Q: The target is a YncE family protein from unclassified Candidatus Altiarchaeales, or possibly one domain of it.

Target sequence: MDLHDPTNPKHIATARGAGYPNFLDGATGVTVDGKYAYVVAMYDNSLTIFDISDPTAPLYVGNVHCIGSPSYLEGASWIDVSGGYAYVTSARDNALSVFDVSDPSDPTLVDTIHGAGAPNFLKGAWSVDVSGGYVYVASFEDASLSVFKVITK

Starting minibinder: MLEINNERDIRVTFPDPRDEARVRVYLDGRLIFESEPVRSEPSLYEAGHEAARAVRRAFEAERQ

A model of the two together, with the target as the first chain:
Amino acid sequence: MDLHDPTNPKHIATARGAGYPNFLDGATGVTVDGKYAYVVAMYDNSLTIFDISDPTAPLYVGNVHCIGSPSYLEGASWIDVSGGYAYVTSARDNALSVFDVSDPSDPTLVDTIHGAGAPNFLKGAWSVDVSGGYVYVASFEDASLSVFKVITK
Amino acid sequence: MLEINNERDIRVTFPDPRDEARVRVYLDGRLIFESEPVRSEPSLYEAGHEAARAVRRAFEAERQ
């Protein structure tokens, strides 16, 4: 994306493709952290990471995709990245999943929490926002906003 | 590892977009966020993001 004139943006690069190799079908959320872009795609049930050091040439770096256990990425909907971790909500798996992305070429599952209704209220989990050791998730189908503490030890 | 934090009463209304109602968030019974009327699925999803940020901001304000 070219941002030099926000009232007249020019296309400068695109990474595309459902399924292998990019897993971008239904891309719904993106966040940037340093030289990396982290993209979640709801129809490919995936997190894909690109090196965007050169924004004219995004370069695929790594991916994780899964339906159900262990990563619970079906309907991956939104993402926030903090402290070397990616926090992904998945609307169809009713889940919040956490990946260590300190090596972006090898995202690894750290934890997942899931479940419609009590106690997690994650049905249709969509929005995620991470700050100060807490994760805030809005879940459309449970009509809920859940707060989770990050327990690191 | 993640643990649910249910120490506070958080209520959220996520309307059907066809009803053109608002997303509202209540913390301990007090309204802390109200969106513009929701008219589409994309605007509902954006209001959901705003709702999550509103709860985060309220919690951060209390920790000062």

A: Every structure and outcome here is computed, and none is confirmed by experiment.

Q: Is this binder improved by tyrosine in place of its Glu3 and isoleucine in place of its His49?

A: It appears not; predicted binding worsens sharply, with no reliable pose. In the parent, here the starting design, Glu3 makes a backbone hydrogen bond with target Lys149. His49, on the binder's helix, rests against target Trp78 and hydrogen-bonds to Ser127. Isoleucine has no polar side chain to offer, which may matter, though the edits cannot be separated.

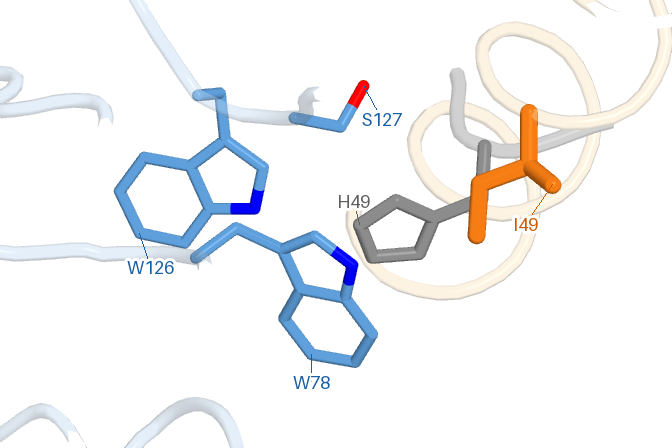
Isoleucine in place of His49 near target Trp78, Trp126 and Ser127, with the old side chain gray, the new orange and the target blue. Throughout, dashed lines are the polar contacts of just the one model drawn; the text counts only contacts that most of the models share.

Q: Would you expect phenylalanine in place of Leu2, lysine in place of Arg53 and glutamine in place of Glu60 to destabilise the complex?

A: Yes, it is likely destabilised severely, and the binder's placement becomes uncertain. Leu2, on the first strand, nestles among target Leu96, Val98, Ile113, Phe148 and Val150, where a rigid ring may not fit. On the helix, Arg53 only grazes target Asp129, while Glu60 hydrogen-bonds to Ser131.

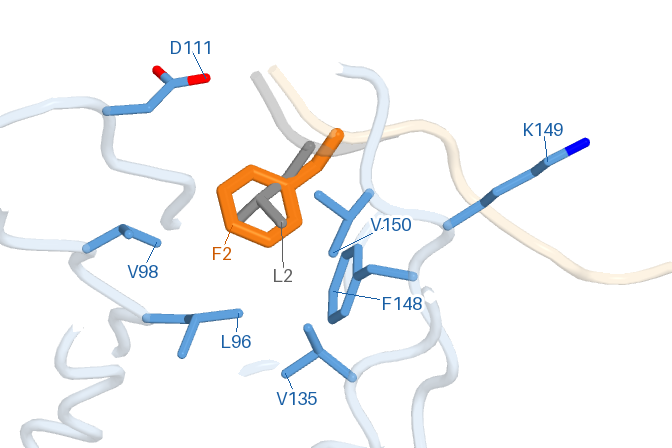
Phenylalanine in place of Leu2 near target Leu96, Val98, Phe148 and Val150.

Q: Would isoleucine in place of Glu3 and asparagine in place of His49 hurt how this binder sticks?

A: Yes, they're predicted to hurt badly, leaving no dependable pose. Isoleucine could in principle keep Glu3's backbone bond, so suspicion falls on asparagine, which is polar but lacks a ring to lay against target Trp78.

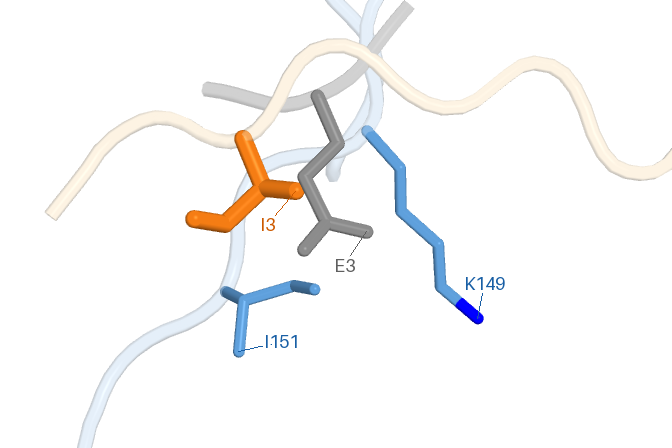
Isoleucine in place of Glu3 near target Lys149 and Ile151.

Q: Briefly: methionine in place of Asn5, tryptophan in place of Phe14, asparagine in place of Phe59, and binding?

A: Predicted to impair it greatly, with no clear docking. Asn5 makes a backbone bond to target Val147, Phe14's loop lies against target Ala138, Ser139, Phe140 and Ala143, and Phe59 covers target Tyr136 and Val147. Tryptophan may crowd its site, and asparagine gives up hydrophobic surface.

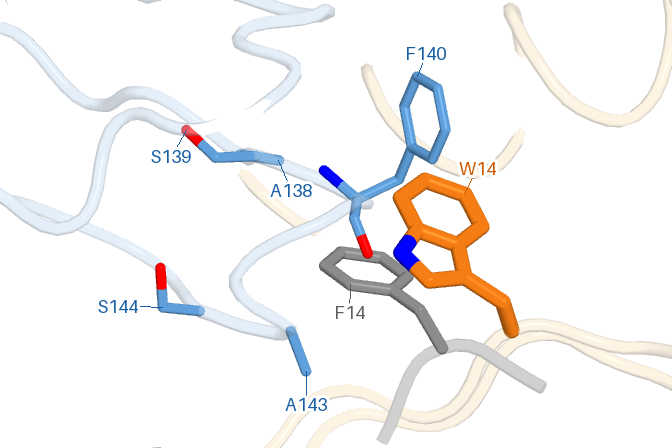
Tryptophan in place of Phe14 near target Ala138, Phe140 and Ala143.

Q: Rate proline in place of Ile4 and valine in place of Ala52 as positive, negative or null for affinity.

A: Positive, most likely, and this mutant becomes the parent. Pro4 keeps the contact with target Phe148. Ala52 only brushed the target, whereas Val52 sits against its Ser127, Asp129, Tyr136, Val137, Ala138 and Leu145, plausibly filling a hollow beneath the helix. Binder Ile10 also reaches target Leu145, while Arg56 loses its packing against target Asp129.

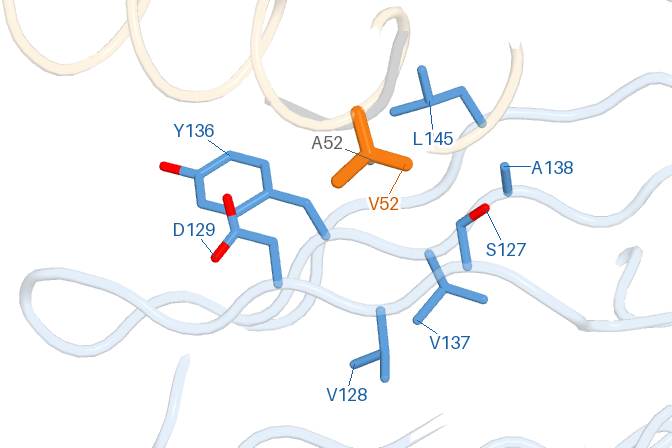
Valine in place of Ala52 near target Ser127, Tyr136, Ala138 and Leu145.

Q: Is the binder improved by isoleucine in place of Met1, valine in place of Phe14 and valine in place of Tyr45?

A: It appears not; modelled binding falls steeply and the pose is unresolved. Met1 touches target Val110 and bonds through its backbone to Asp111 and Ile151. Phe14 and Tyr45 both meet target Phe140, and Tyr45 also meets Trp126. Valines may be too short to reach these rings.

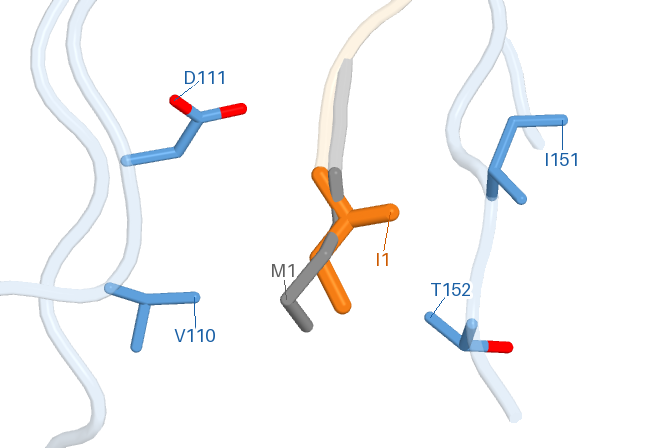
Isoleucine in place of Met1 near target Val110, Asp111 and Ile151.

Q: Would you expect threonine in place of Val23, arginine in place of Tyr45 and valine in place of Ala58 to destabilise the complex?

A: No, it is likely stabilised, and these edits carry forward. Arg45 lies against target Trp126 and Phe140 as tyrosine did, and its positive charge could suit aromatic faces. Binder positions 23 and 58 make no lasting target contact before or after, so the contacts leave the gain unexplained.

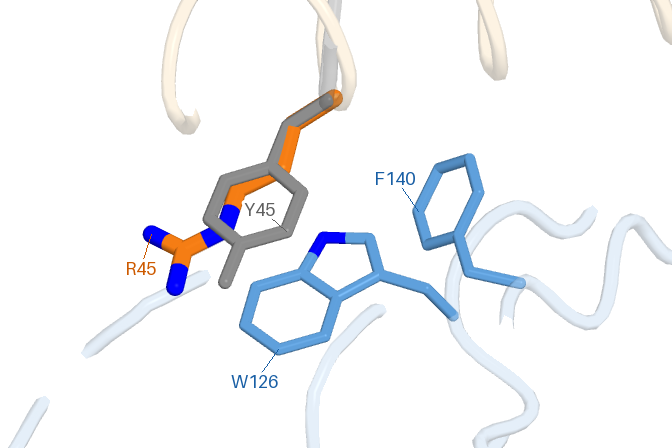
Arginine in place of Tyr45 near target Trp126 and Phe140.

Q: Would threonine in place of Met1, tryptophan in place of Leu2 and methionine in place of Leu44 hurt binding?

A: Yes, a heavy loss is predicted, with no trustworthy pose. Met1 bonds through its backbone, and Leu44 touches target Phe140. Tryptophan may overfill Leu2's hydrophobic site, as phenylalanine may have, but neither is tested alone.

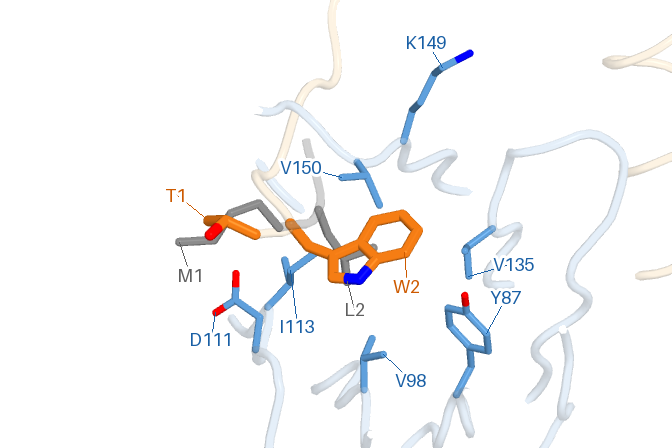
Tryptophan in place of Leu2 and threonine in place of Met1 near target Val98, Asp111 and Val150.

Q: Briefly: asparagine in place of His49, lysine in place of Arg56, and binding?

A: Expected to impair it greatly. Asn49 keeps a hydrogen bond to target Ser127 but loses the backbone bond and the packing against Trp78 and Ser127. Lys56 keeps the salt bridge to target Asp129 but leaves Ser131. The binder's second strand gains hydrogen bonds, yet Val12 and Val52 lose some packing. Preserving polar bonds seems insufficient without a close fit.

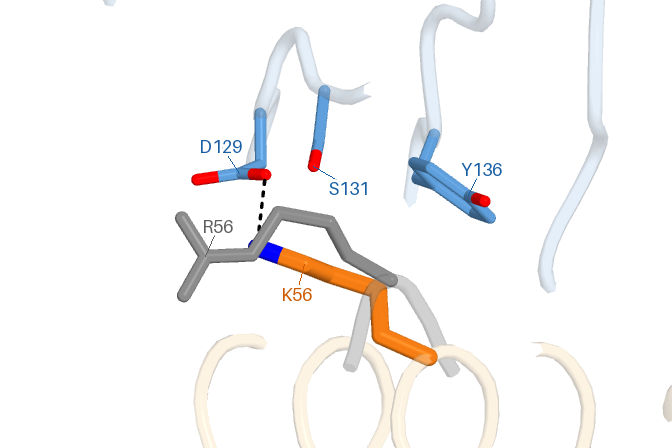
Lysine in place of Arg56 near target Asp129, Ser131 and Tyr136.

Q: Rate aspartate in place of His49, histidine in place of Arg53 and tyrosine in place of Arg63 for affinity.

A: Strongly negative, most likely, with the binding mode undefined. Aspartate removes the ring beside target Trp78 and may bring negative charge too near target Asp129. Arg53's contact is marginal, but Arg63 leans on target Tyr134, so that edit could also contribute.

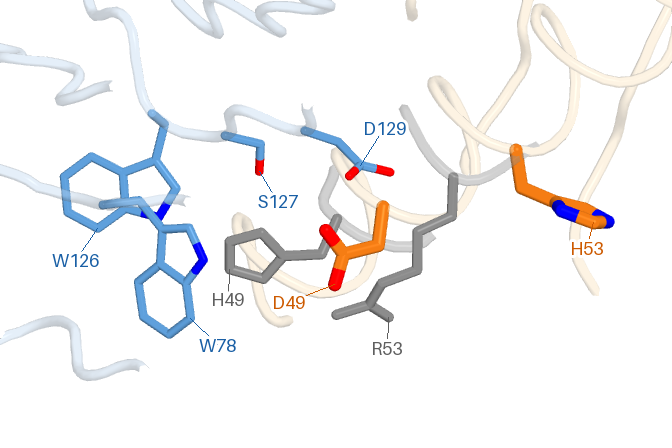
Aspartate in place of His49 and histidine in place of Arg53 near target Trp78, Ser127 and Asp129.

Q: Is the binder improved by glutamine in place of Leu2, glutamine in place of Phe14 and tyrosine in place of Arg45?

A: It appears not; predicted binding is far weaker, with no settled pose. Tyr45 served in earlier parents, so the glutamines are likelier causes: both put polar amides against largely hydrophobic target patches.

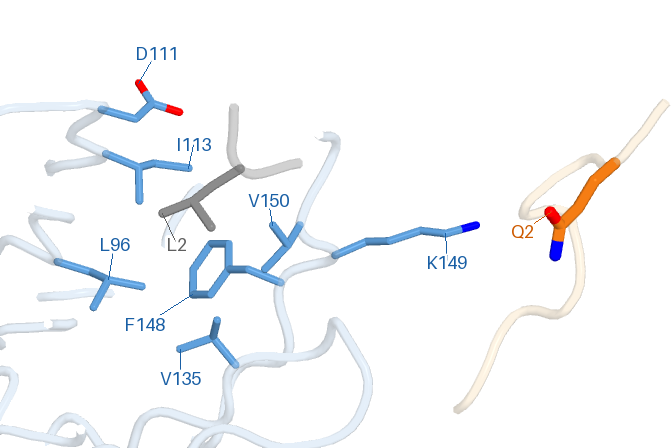
Glutamine in place of Leu2, overlaid on the parent's pose, near target Leu96, Phe148 and Val150.

Q: Would you expect phenylalanine in place of His49, lysine in place of Val52 and histidine in place of Arg53 to destabilise the complex?

A: Yes, probably severely, and no convincing pose emerges. Phenylalanine keeps a ring but cannot hydrogen-bond to target Ser127 through its side chain. Lysine puts a long, charged chain into valine's snug site. Either could be enough.

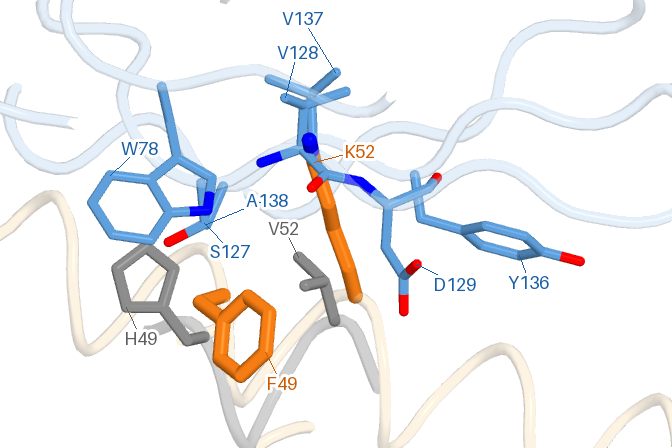
Lysine in place of Val52 and phenylalanine in place of His49, overlaid on the parent's pose, near target Trp78, Ser127 and Tyr136.

Q: Would glutamate in place of Asn5, glutamate in place of Ile10 and methionine in place of Val12 hurt binding?

A: Yes, they're predicted to hurt considerably, leaving the pose in doubt. Asn5 lies against target Val147, while Ile10 and Val12, on the binder's second strand, cover target Leu145. Charge and extra length may suit this hydrophobic stretch poorly.

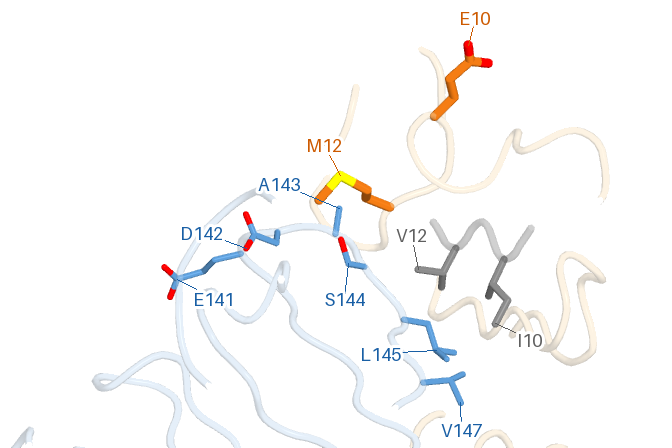
Methionine in place of Val12 and glutamate in place of Ile10, overlaid on the parent's pose, near target Ser144 and Leu145.

Q: Briefly: arginine in place of Glu46, alanine in place of Val52, and binding?

A: Computed to impair it greatly. Binder position 46 has no steady target contact either way, while Ala52 only skims target Tyr136 and Leu145. That supports valine as a source of the earlier gain, though an indirect effect of arginine remains possible.

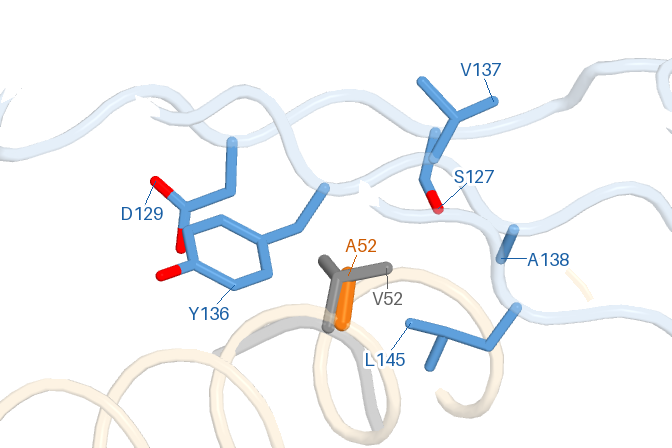
Alanine in place of Val52 near target Tyr136, Ala138 and Leu145.

Q: Rate glutamate in place of Arg53 and glutamine in place of Glu60 for affinity.

A: Very negative, most likely, with no firm pose. Glu53 could repel target Asp129, and neutral Gln60 may be a weaker partner for target Ser131. The parent's modest contacts here hardly explain so large a drop.

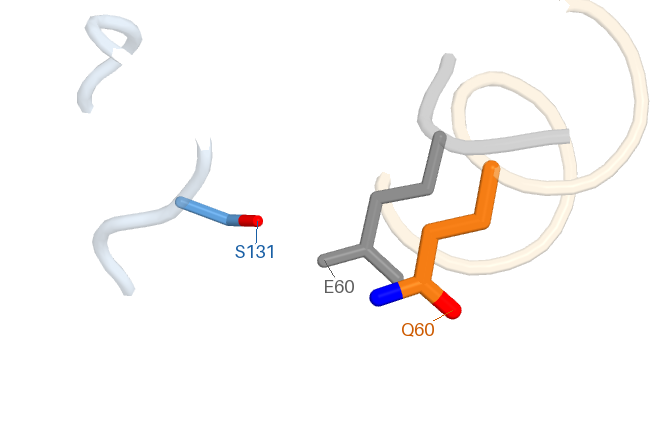
Glutamine in place of Glu60, overlaid on the parent's pose, near target Ser131.

Q: Is the binder improved by leucine in place of Val52 and threonine in place of Phe59?

A: It appears not; expected binding drops sharply and the docking is unreliable. Leucine may be too long for valine's site, while threonine removes the ring covering target Tyr136 and Val147.

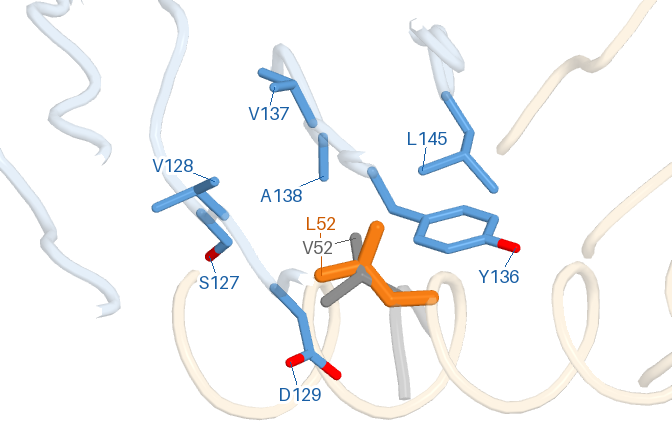
Leucine in place of Val52 near target Ser127, Tyr136 and Leu145.

Q: Would you expect aspartate in place of Asn5, alanine in place of Arg18 and aspartate in place of Glu60 to destabilise the complex?

A: No, it is likely stabilised, making this the parent. Asp5 keeps the backbone bond and packing with target Val147, Asp60 keeps the hydrogen bond to target Ser131, and binder position 18 has no regular contact. These unchanged contacts don't account for the gain.

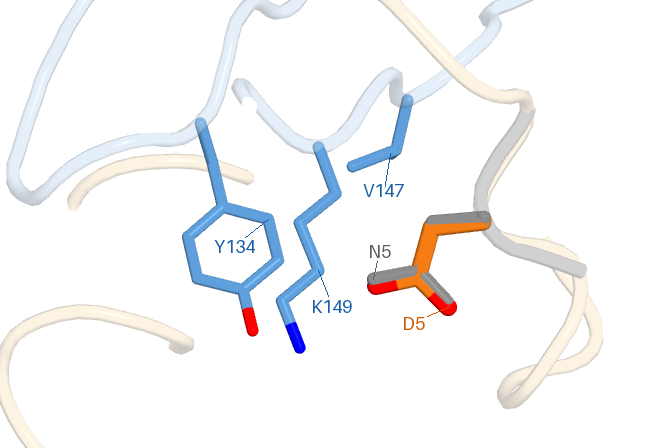
Aspartate in place of Asn5 near target Tyr134, Val147 and Lys149.

Q: Would arginine in place of Glu3, arginine in place of Val12 and asparagine in place of Arg53 hurt binding?

A: Yes, substantial harm is predicted, with no credible pose. Glu3 lies along target Lys149 and Ile151, where arginine could meet like charge. Arg12 replaces a compact side chain against target Ser144 and Leu145 with a bulky, charged one.

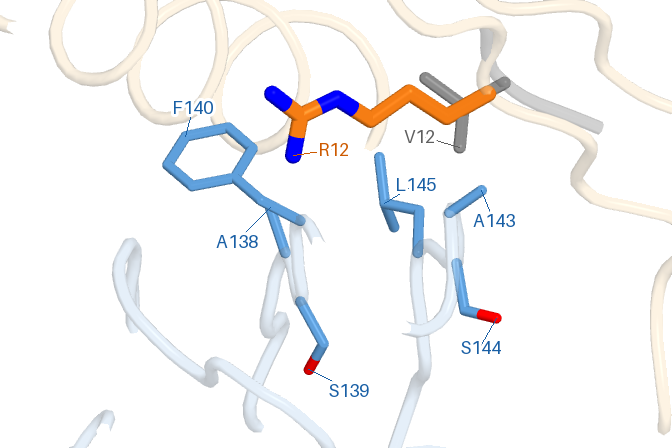
Arginine in place of Val12, overlaid on the parent's pose, near target Ala143, Ser144 and Leu145.

Q: Briefly: glutamate in place of Asp5, leucine in place of Val52, and binding?

A: Predicted to impair it greatly. Glu5 keeps aspartate's contacts, and Leu52 keeps valine's while adding target Val128. However, binder His49 loses its backbone bond to target Ser127, suggesting that leucine nudges the helix out of position.

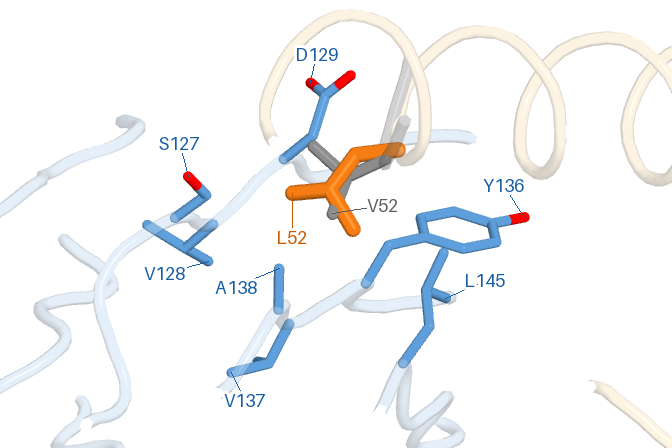
Leucine in place of Val52 near target Ser127, Val128 and Tyr136.

Q: Which design is best overall?

A: The parent carrying Pro4, Asp5, Ala18, Thr23, Arg45, Val52, Val58 and Asp60. It is predicted to bind far better than the starting design, with a confidently modelled interface.

Its sequence: MLEPDNERDIRVTFPDPADEARTRVYLDGRLIFESEPVRSEPSLREAGHEAVRAVRRVFDAERQ

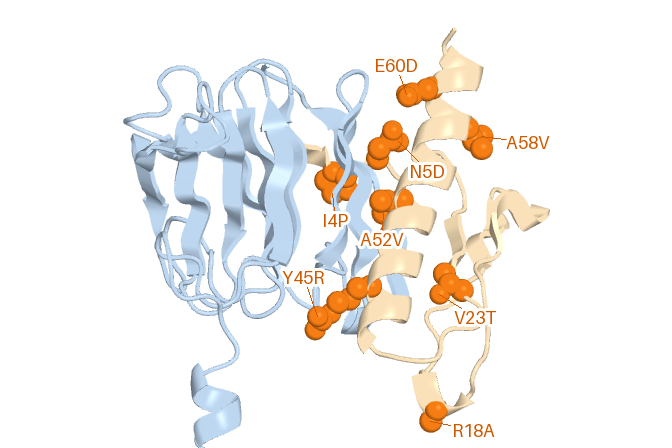
The whole final complex, target pale blue and binder pale orange, with side chains that differ from the start as orange spheres.

Q: What does this target want from a binder?

A: The predictions favor an opening stretch that pairs backbones with target Val147, Lys149 and Ile151, with leucine at binder position 2 and a short side chain such as aspartate at 5. Binder Ile10, Val12 and Phe14 supply hydrophobic cover for target Leu145 and Phe140.

On the helix, they favor valine at 52 and histidine at 49, combining a ring for target Trp78 with hydrogen bonding to Ser127. Around these, Arg45 meets target Trp126, Arg56 pairs with target Asp129, Val55 and Phe59 cover target Tyr136, and an acidic residue at 60 bonds to target Ser131.

They disfavor shrinking or enlarging Val52, replacing His49 or Phe59, and putting bulkier or polar side chains at binder positions 2, 12 and 14. Because every mutant combines edits, each of these preferences is an inference.